The target is a peptidase C39 domain-containing protein from Rothia.

Target sequence: MKRLPVIKQLTATGCGAACLAMMAKSLGIKLSYAEAAEVCSPGRDGVNALTILKGAQQLGMRGRGLRVEVDSFTALELPVILHWGFNHFVVLEKWNGANGTIVDPNHGRRRVDWEEVDSKFTGVCMQK

Starting antibody Fv, with heavy (H:) and light (L:) chains each numbered sequentially: VH: QVQLKESGPGLVAPSQSLSITCTVSGFSLAPYSVHWVRQPPGKGLEWLGMMRSKSSNEYNSALKSRLSISKDNSKSQVFLKMNSLQTDDTAMYYCASYVWEYDKDHMYWGQGTSVTVSS VL: DIVMTQSPSSLAMSVGQKVTMNCKSSQSLFFSQLKKNFLAWYQQKPGQSPKLLIYFASNRESGVPDRFIGSGSGTDFTLTISSVEAEDLADYFCQQRLTRKMTFGGGTKVEIK

All structures and binding changes here are computed predictions, with no measurement to confirm them.

What happens when the starting antibody takes H:Trp100 to Tyr, L:Lys35 to His and L:Arg100 to Ile?

Prediction: Binding is predicted to weaken greatly, so the start remains the running best. Originally, H:Trp100 rests against target Gly65, Leu66, Arg67 and Val124, and L:Arg100 forms a salt bridge with target Glu69. A smaller ring and a lost charge could both hurt, but this design cannot be placed reliably on the target.

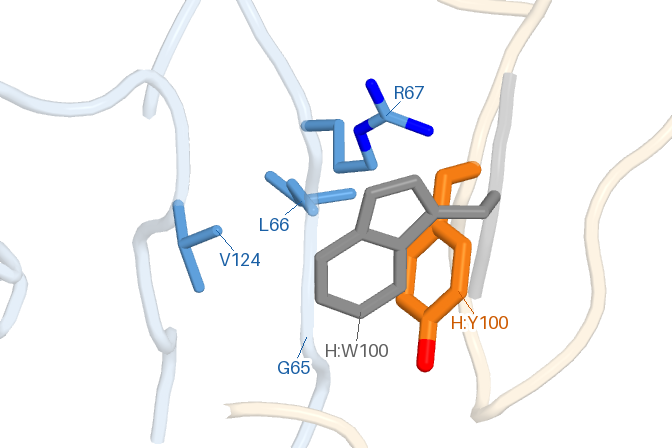
H:Trp100 to Tyr near target Leu66 and Arg67, with the old side chain gray, the new one orange and target residues blue. Throughout, dashed lines are the polar contacts of just the one model drawn; a bond that most other predictions lack is treated as absent in the text.

What about H:Glu101 to Leu, H:Tyr102 to Phe and L:Leu98 to Val?

Prediction: Predicted affinity is essentially unchanged, and the start stays. H:Phe102 gains hydrophobic contact with target Leu50 and Leu53 and a backbone hydrogen bond with Gly65. However, H:Leu101 gives up the salt bridge to target Arg64, and L:Val98 loses a hydrogen bond to Arg67. The gains and losses may cancel.

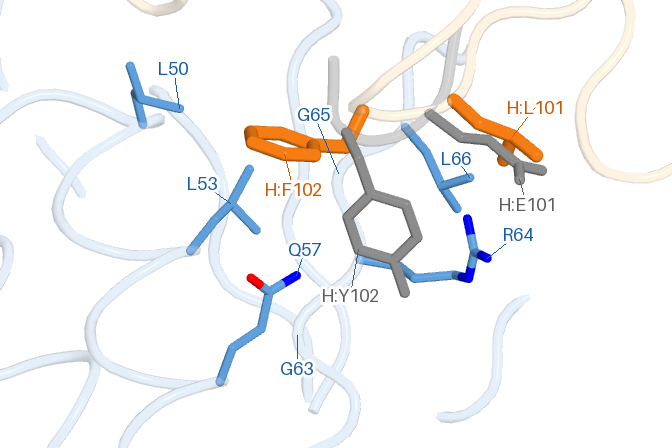
H:Tyr102 to Phe and H:Glu101 to Leu near target Leu50, Leu53 and Arg64.

How do H:Met51 to Tyr, L:Gln33 to Trp and L:Arg97 to Ile fare?

Prediction: Predicted affinity decreases sharply, and the design is dropped. L:Gln33 normally sits against target Asn48 and His83, hydrogen bonding to Asn87 and the Ala49 backbone. Tryptophan may be too bulky for that polar niche, though the modelled complex is too uncertain to tell.

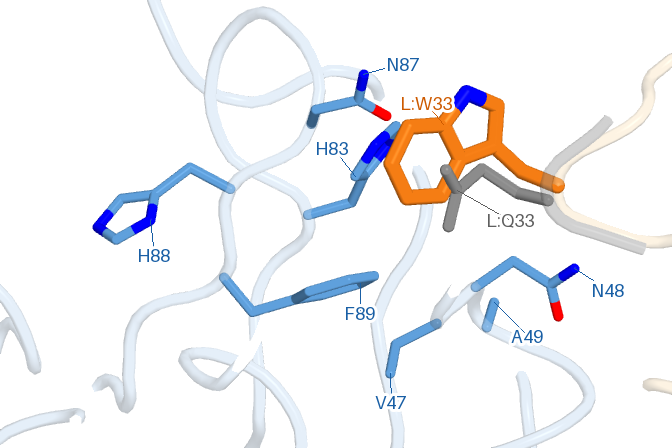
L:Gln33 to Trp near target Asn48, His83 and Asn87.

What follows from H:Ala30 to Asn, H:Pro31 to Leu and L:Leu34 to Phe?

Prediction: This design is predicted to strengthen binding and becomes the running best. L:Phe34 keeps leucine's contacts with target Ala49 and Leu50 and also reaches Leu53 and Val124, plausibly filling that hydrophobic patch better. H:Asn30 retains a backbone hydrogen bond to target Ser72, while H:Leu31 only grazes the surface. Elsewhere, H:Trp100 and H:Tyr102 gain backbone hydrogen bonds with target Arg67 and Gly65. No single substitution can claim the credit.

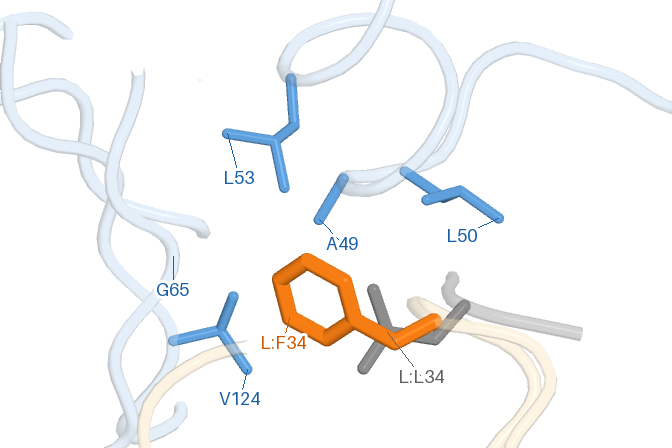
L:Leu34 to Phe near target Leu50, Leu53 and Val124.

What do H:Leu31 to Val and L:Leu98 to Ile do?

Prediction: They are predicted to weaken binding, and neither is kept. The shorter H:Val31 loses light contacts with target Ser72, Ala75 and Leu76, and H:Tyr102 sits less snugly against Gly65. L:Ile98 preserves the backbone hydrogen bond to target Arg67. These small shifts do not clearly explain the result.

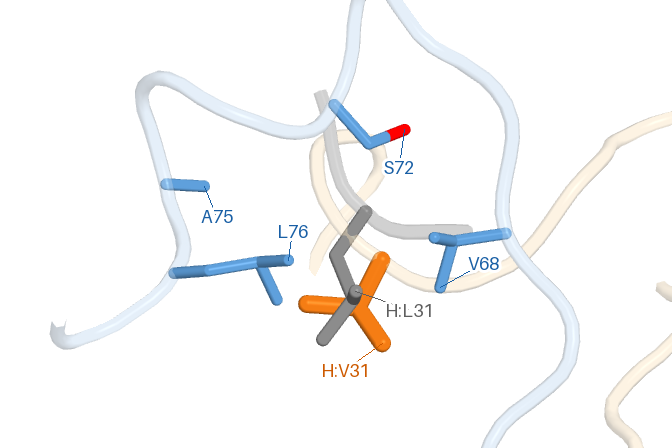
H:Leu31 to Val near target Val68, Ala75 and Leu76.

How does binding respond to H:Asn30 to Ala, H:Tyr102 to Phe and L:Gln33 to His?

Prediction: Predicted affinity decreases steeply, so the running best stands. L:His33 hydrogen bonds to target His83 and Asn87 but loses glutamine's bonds to the Ala49 and Leu50 backbone. Both substituted heavy-chain residues keep their backbone bonds, making histidine the likeliest suspect, although H:Trp100 also loses its bond to target Arg67.

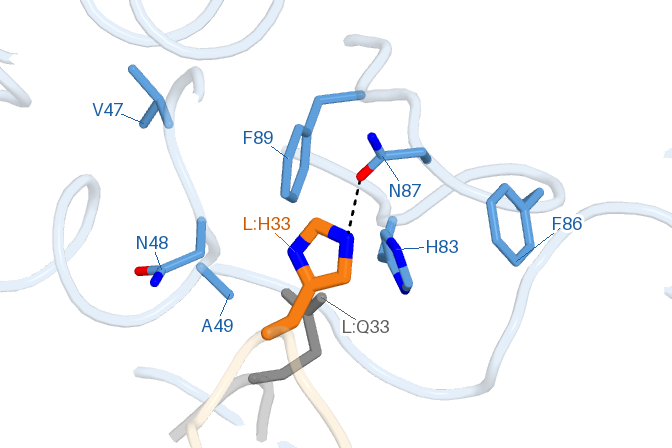
L:Gln33 to His near target Ala49, His83 and Asn87.

What comes of H:Arg52 to Leu, H:Ser53 to Tyr and H:Trp100 to Glu?

Prediction: The design is predicted to weaken binding and is set aside. H:Glu100 gains a salt bridge with target Arg67 but lacks tryptophan's contact with Gly65 and Leu66. H:Leu52 loses the salt bridge to target Asp118, and H:Tyr53 shifts from Trp114 to Asp71 and Ser72. The new charge pair apparently cannot cover the losses.

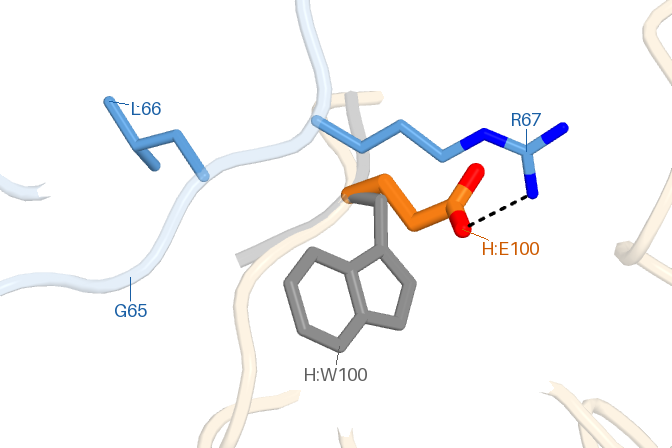
H:Trp100 to Glu near target Gly65, Leu66 and Arg67.

What if H:Tyr102 to Val is paired with L:Phe34 to Val?

Prediction: Predicted affinity decreases, so both rings stay. H:Val102 holds its backbone bond to target Gly65 but lets go of Leu50, while L:Val34 merely brushes the patch that phenylalanine covers. Valine is hydrophobic, but probably too short for at least one of these positions.

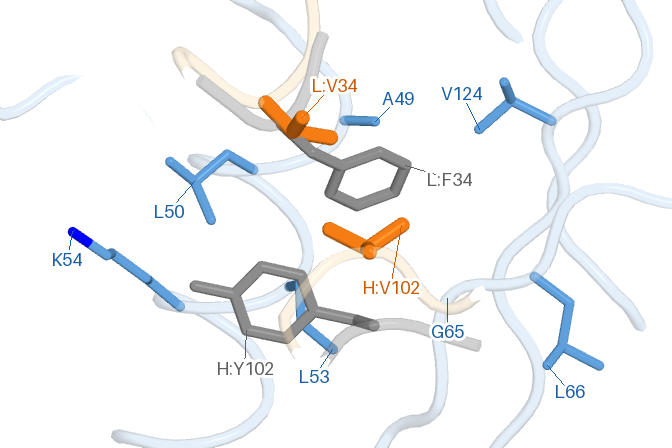
H:Tyr102 to Val and L:Phe34 to Val near target Leu50, Leu53 and Val124.

Where do H:Tyr102 to Asp and L:Phe31 to Met lead?

Prediction: The pair is predicted to weaken binding and is discarded. H:Asp102 meets target Arg64 and adds a hydrogen bond to Gly65, but abandons Leu50 and Leu53. L:Phe31 lies against target Arg67 and Val124, whereas methionine only skims Arg67. Lost aromatic packing likely outweighs the extra bond.

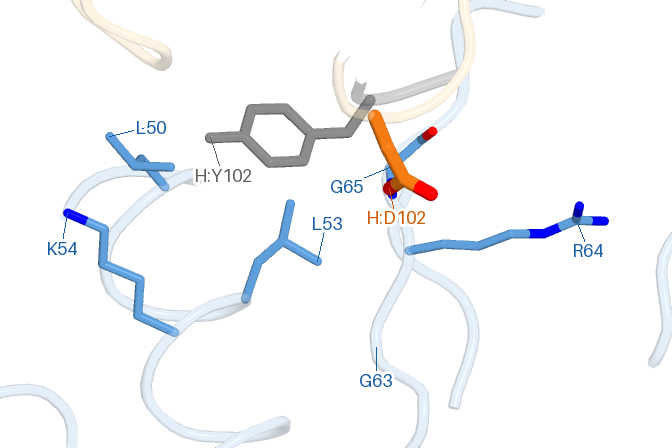
H:Tyr102 to Asp near target Leu53, Arg64 and Gly65.

What is the effect of H:Leu31 to Tyr, H:Ser53 to Phe and H:Glu101 to Met?

Prediction: Predicted affinity decreases greatly, and nothing carries forward. H:Tyr31 reaches target Leu66 and H:Phe53 trades Trp114 for Asp71, but neutral H:Met101 cannot keep the salt bridge to Arg64. H:Trp100 also loses its backbone bond with target Arg67, suggesting that its loop sits less well along the target strand.

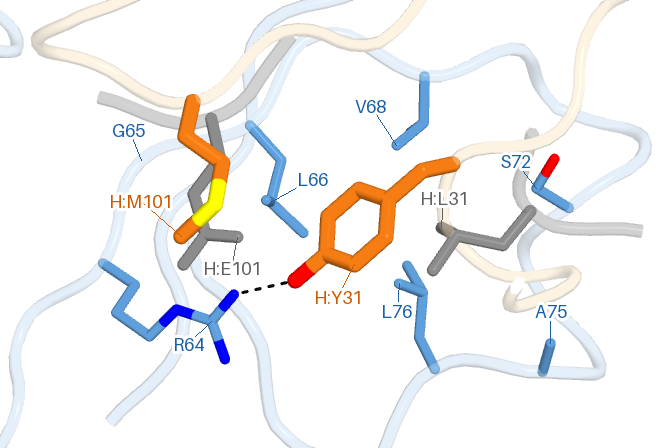
H:Leu31 to Tyr and H:Glu101 to Met near target Arg64, Leu66 and Val68.

How about H:Ser53 to Thr with H:Asp103 to Glu?

Prediction: Predicted affinity increases, making this the running best. H:Thr53 exchanges serine's contact with target Trp114 for packing and a hydrogen bond at Asp71. The longer H:Glu103 just reaches target Lys54, where aspartate has no steady contact. Either the hydrogen bond or the attraction between opposite charges could contribute.

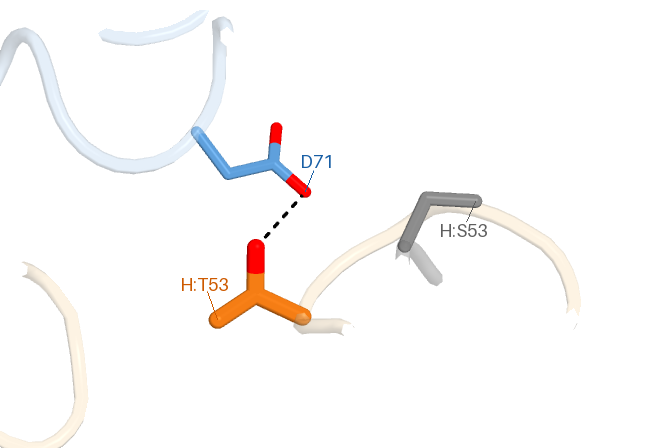
H:Ser53 to Thr near target Asp71, with the old binder overlaid on the new pose.

What changes with H:Ser28 to Asp, H:Lys54 to Arg and H:Ser55 to Arg?

Prediction: Together they are predicted to strengthen binding, and all three join the running best. H:Arg54 keeps lysine's contacts and adds a salt bridge to target Asp71 and a hydrogen bond to the Gly97 backbone. H:Arg55 lies against target Trp114, which serine scarcely reaches, and pairs with Glu115. Long, positive side chains seem well matched to this tryptophan flanked by acids. H:Asp28, like serine, only grazes target Ala75.

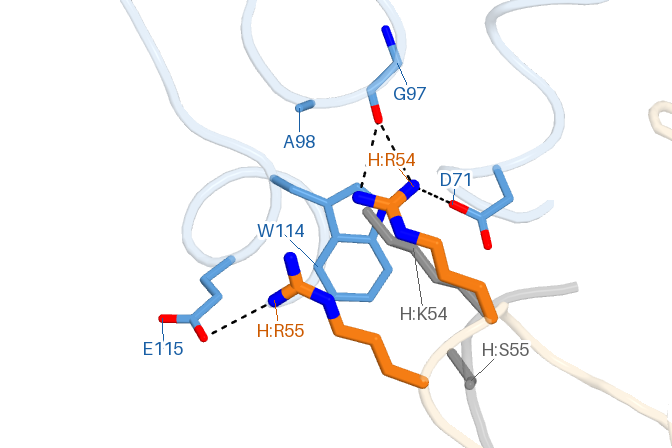
H:Lys54 to Arg and H:Ser55 to Arg near target Asp71, Trp114 and Glu115.

What results from H:Arg54 to Glu, H:Glu101 to Gln and L:Gln33 to Leu?

Prediction: Binding is predicted to weaken sharply, leaving the running best in place. H:Glu54 puts a negative charge beside target Asp71, and H:Gln101 loses the salt bridge to Arg64. L:Leu33 finds hydrophobic contacts at target Phe89 and Val124, but its side chain cannot hydrogen bond to Ala49. Any of these could be costly.

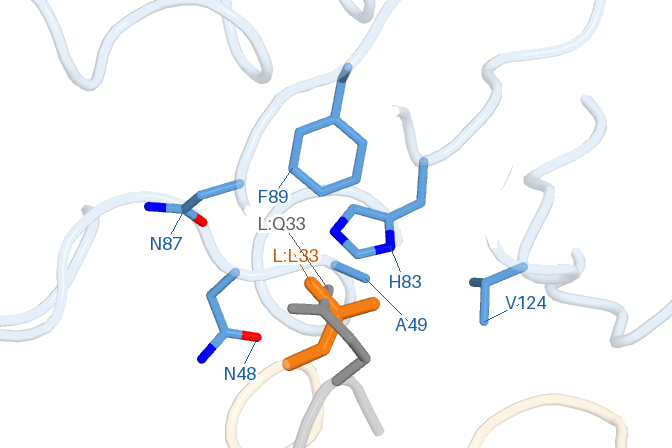
L:Gln33 to Leu near target Ala49, Phe89 and Val124.

How do H:Asn30 to Gln, H:Tyr102 to Trp and L:Phe34 to Tyr play out?

Prediction: Predicted affinity decreases by a wide margin, and the design is dropped. H:Gln30 adds contact with target Ala75, but H:Trp102 swaps the backbone pairing with Gly65 for a bond to Gly63. Of phenylalanine's target partners, L:Tyr34 retains only Leu50. The larger ring and the added hydroxyl may fit this shared hydrophobic patch poorly.

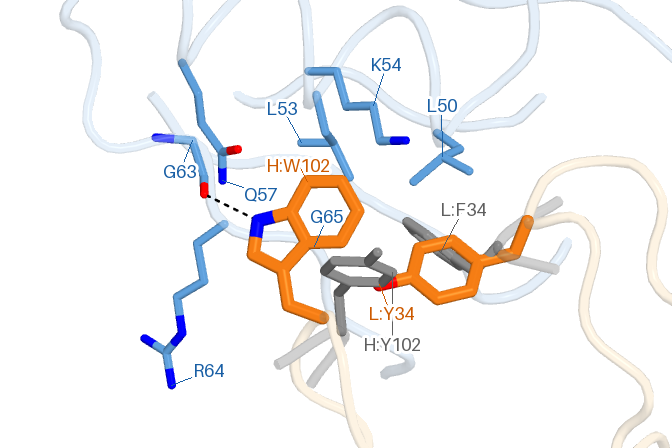
H:Tyr102 to Trp and L:Phe34 to Tyr near target Leu50, Leu53 and Gly65.

What happens with L:Phe34 to His, L:Leu98 to Gly and L:Arg100 to Lys?

Prediction: These are predicted to weaken binding greatly, and none is kept. No reliable complex emerges, so explanations are tentative. Histidine is more polar than the phenylalanine covering target Leu50 and Leu53, glycine may loosen the backbone that bonds to Arg67, and lysine may pair differently with Glu69.

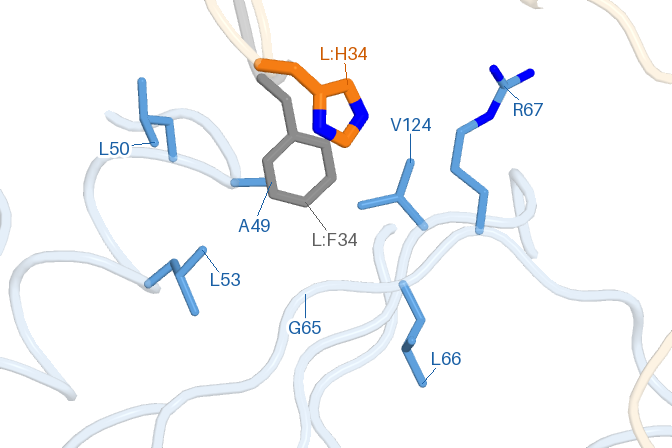
L:Phe34 to His near target Leu50, Leu53 and Val124, overlaid on the earlier design's pose.

The overall best design combines H:Ser28 to Asp, H:Ala30 to Asn, H:Pro31 to Leu, H:Ser53 to Thr, H:Lys54 to Arg, H:Ser55 to Arg, H:Asp103 to Glu and L:Leu34 to Phe. Its interface is confidently modelled, and its predicted affinity is far higher than the starting antibody's.

Final sequence: VH: QVQLKESGPGLVAPSQSLSITCTVSGFDLNLYSVHWVRQPPGKGLEWLGMMRTRRSNEYNSALKSRLSISKDNSKSQVFLKMNSLQTDDTAMYYCASYVWEYEKDHMYWGQGTSVTVSS VL: DIVMTQSPSSLAMSVGQKVTMNCKSSQSLFFSQFKKNFLAWYQQKPGQSPKLLIYFASNRESGVPDRFIGSGSGTDFTLTISSVEAEDLADYFCQQRLTRKMTFGGGTKVEIK

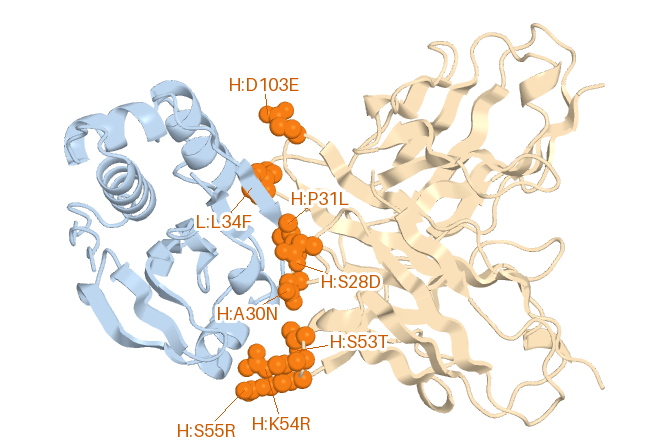
The final complex, with the target pale blue, the binder pale orange and side chains that differ from the start as orange spheres.

What does this target want from a binder? Since substitutions come in groups, the preferences at each position are inferred. At the target's hydrophobic patch around Leu50, Leu53 and Val124, the predictions favor aromatic rings: L:Phe31, L:Phe34 and H:Tyr102, where phenylalanine may also serve. Along the target strand from Arg64 to Arg67, they favor H:Trp100 for packing, acidic H:Glu101 facing Arg64, and intact backbone hydrogen bonds.

The target's acidic Glu69, Asp71, Glu115 and Asp118 appear best met by H:Arg52, H:Arg54, H:Arg55 and L:Arg100, with small, polar H:Thr53 alongside. L:Gln33 is favored for its hydrogen bond to the target's Ala49 backbone, and every design replacing it has much lower predicted affinity. The predictions also argue against removing or reversing the paired charges, and against making the rings on the hydrophobic patch smaller, bulkier or more polar.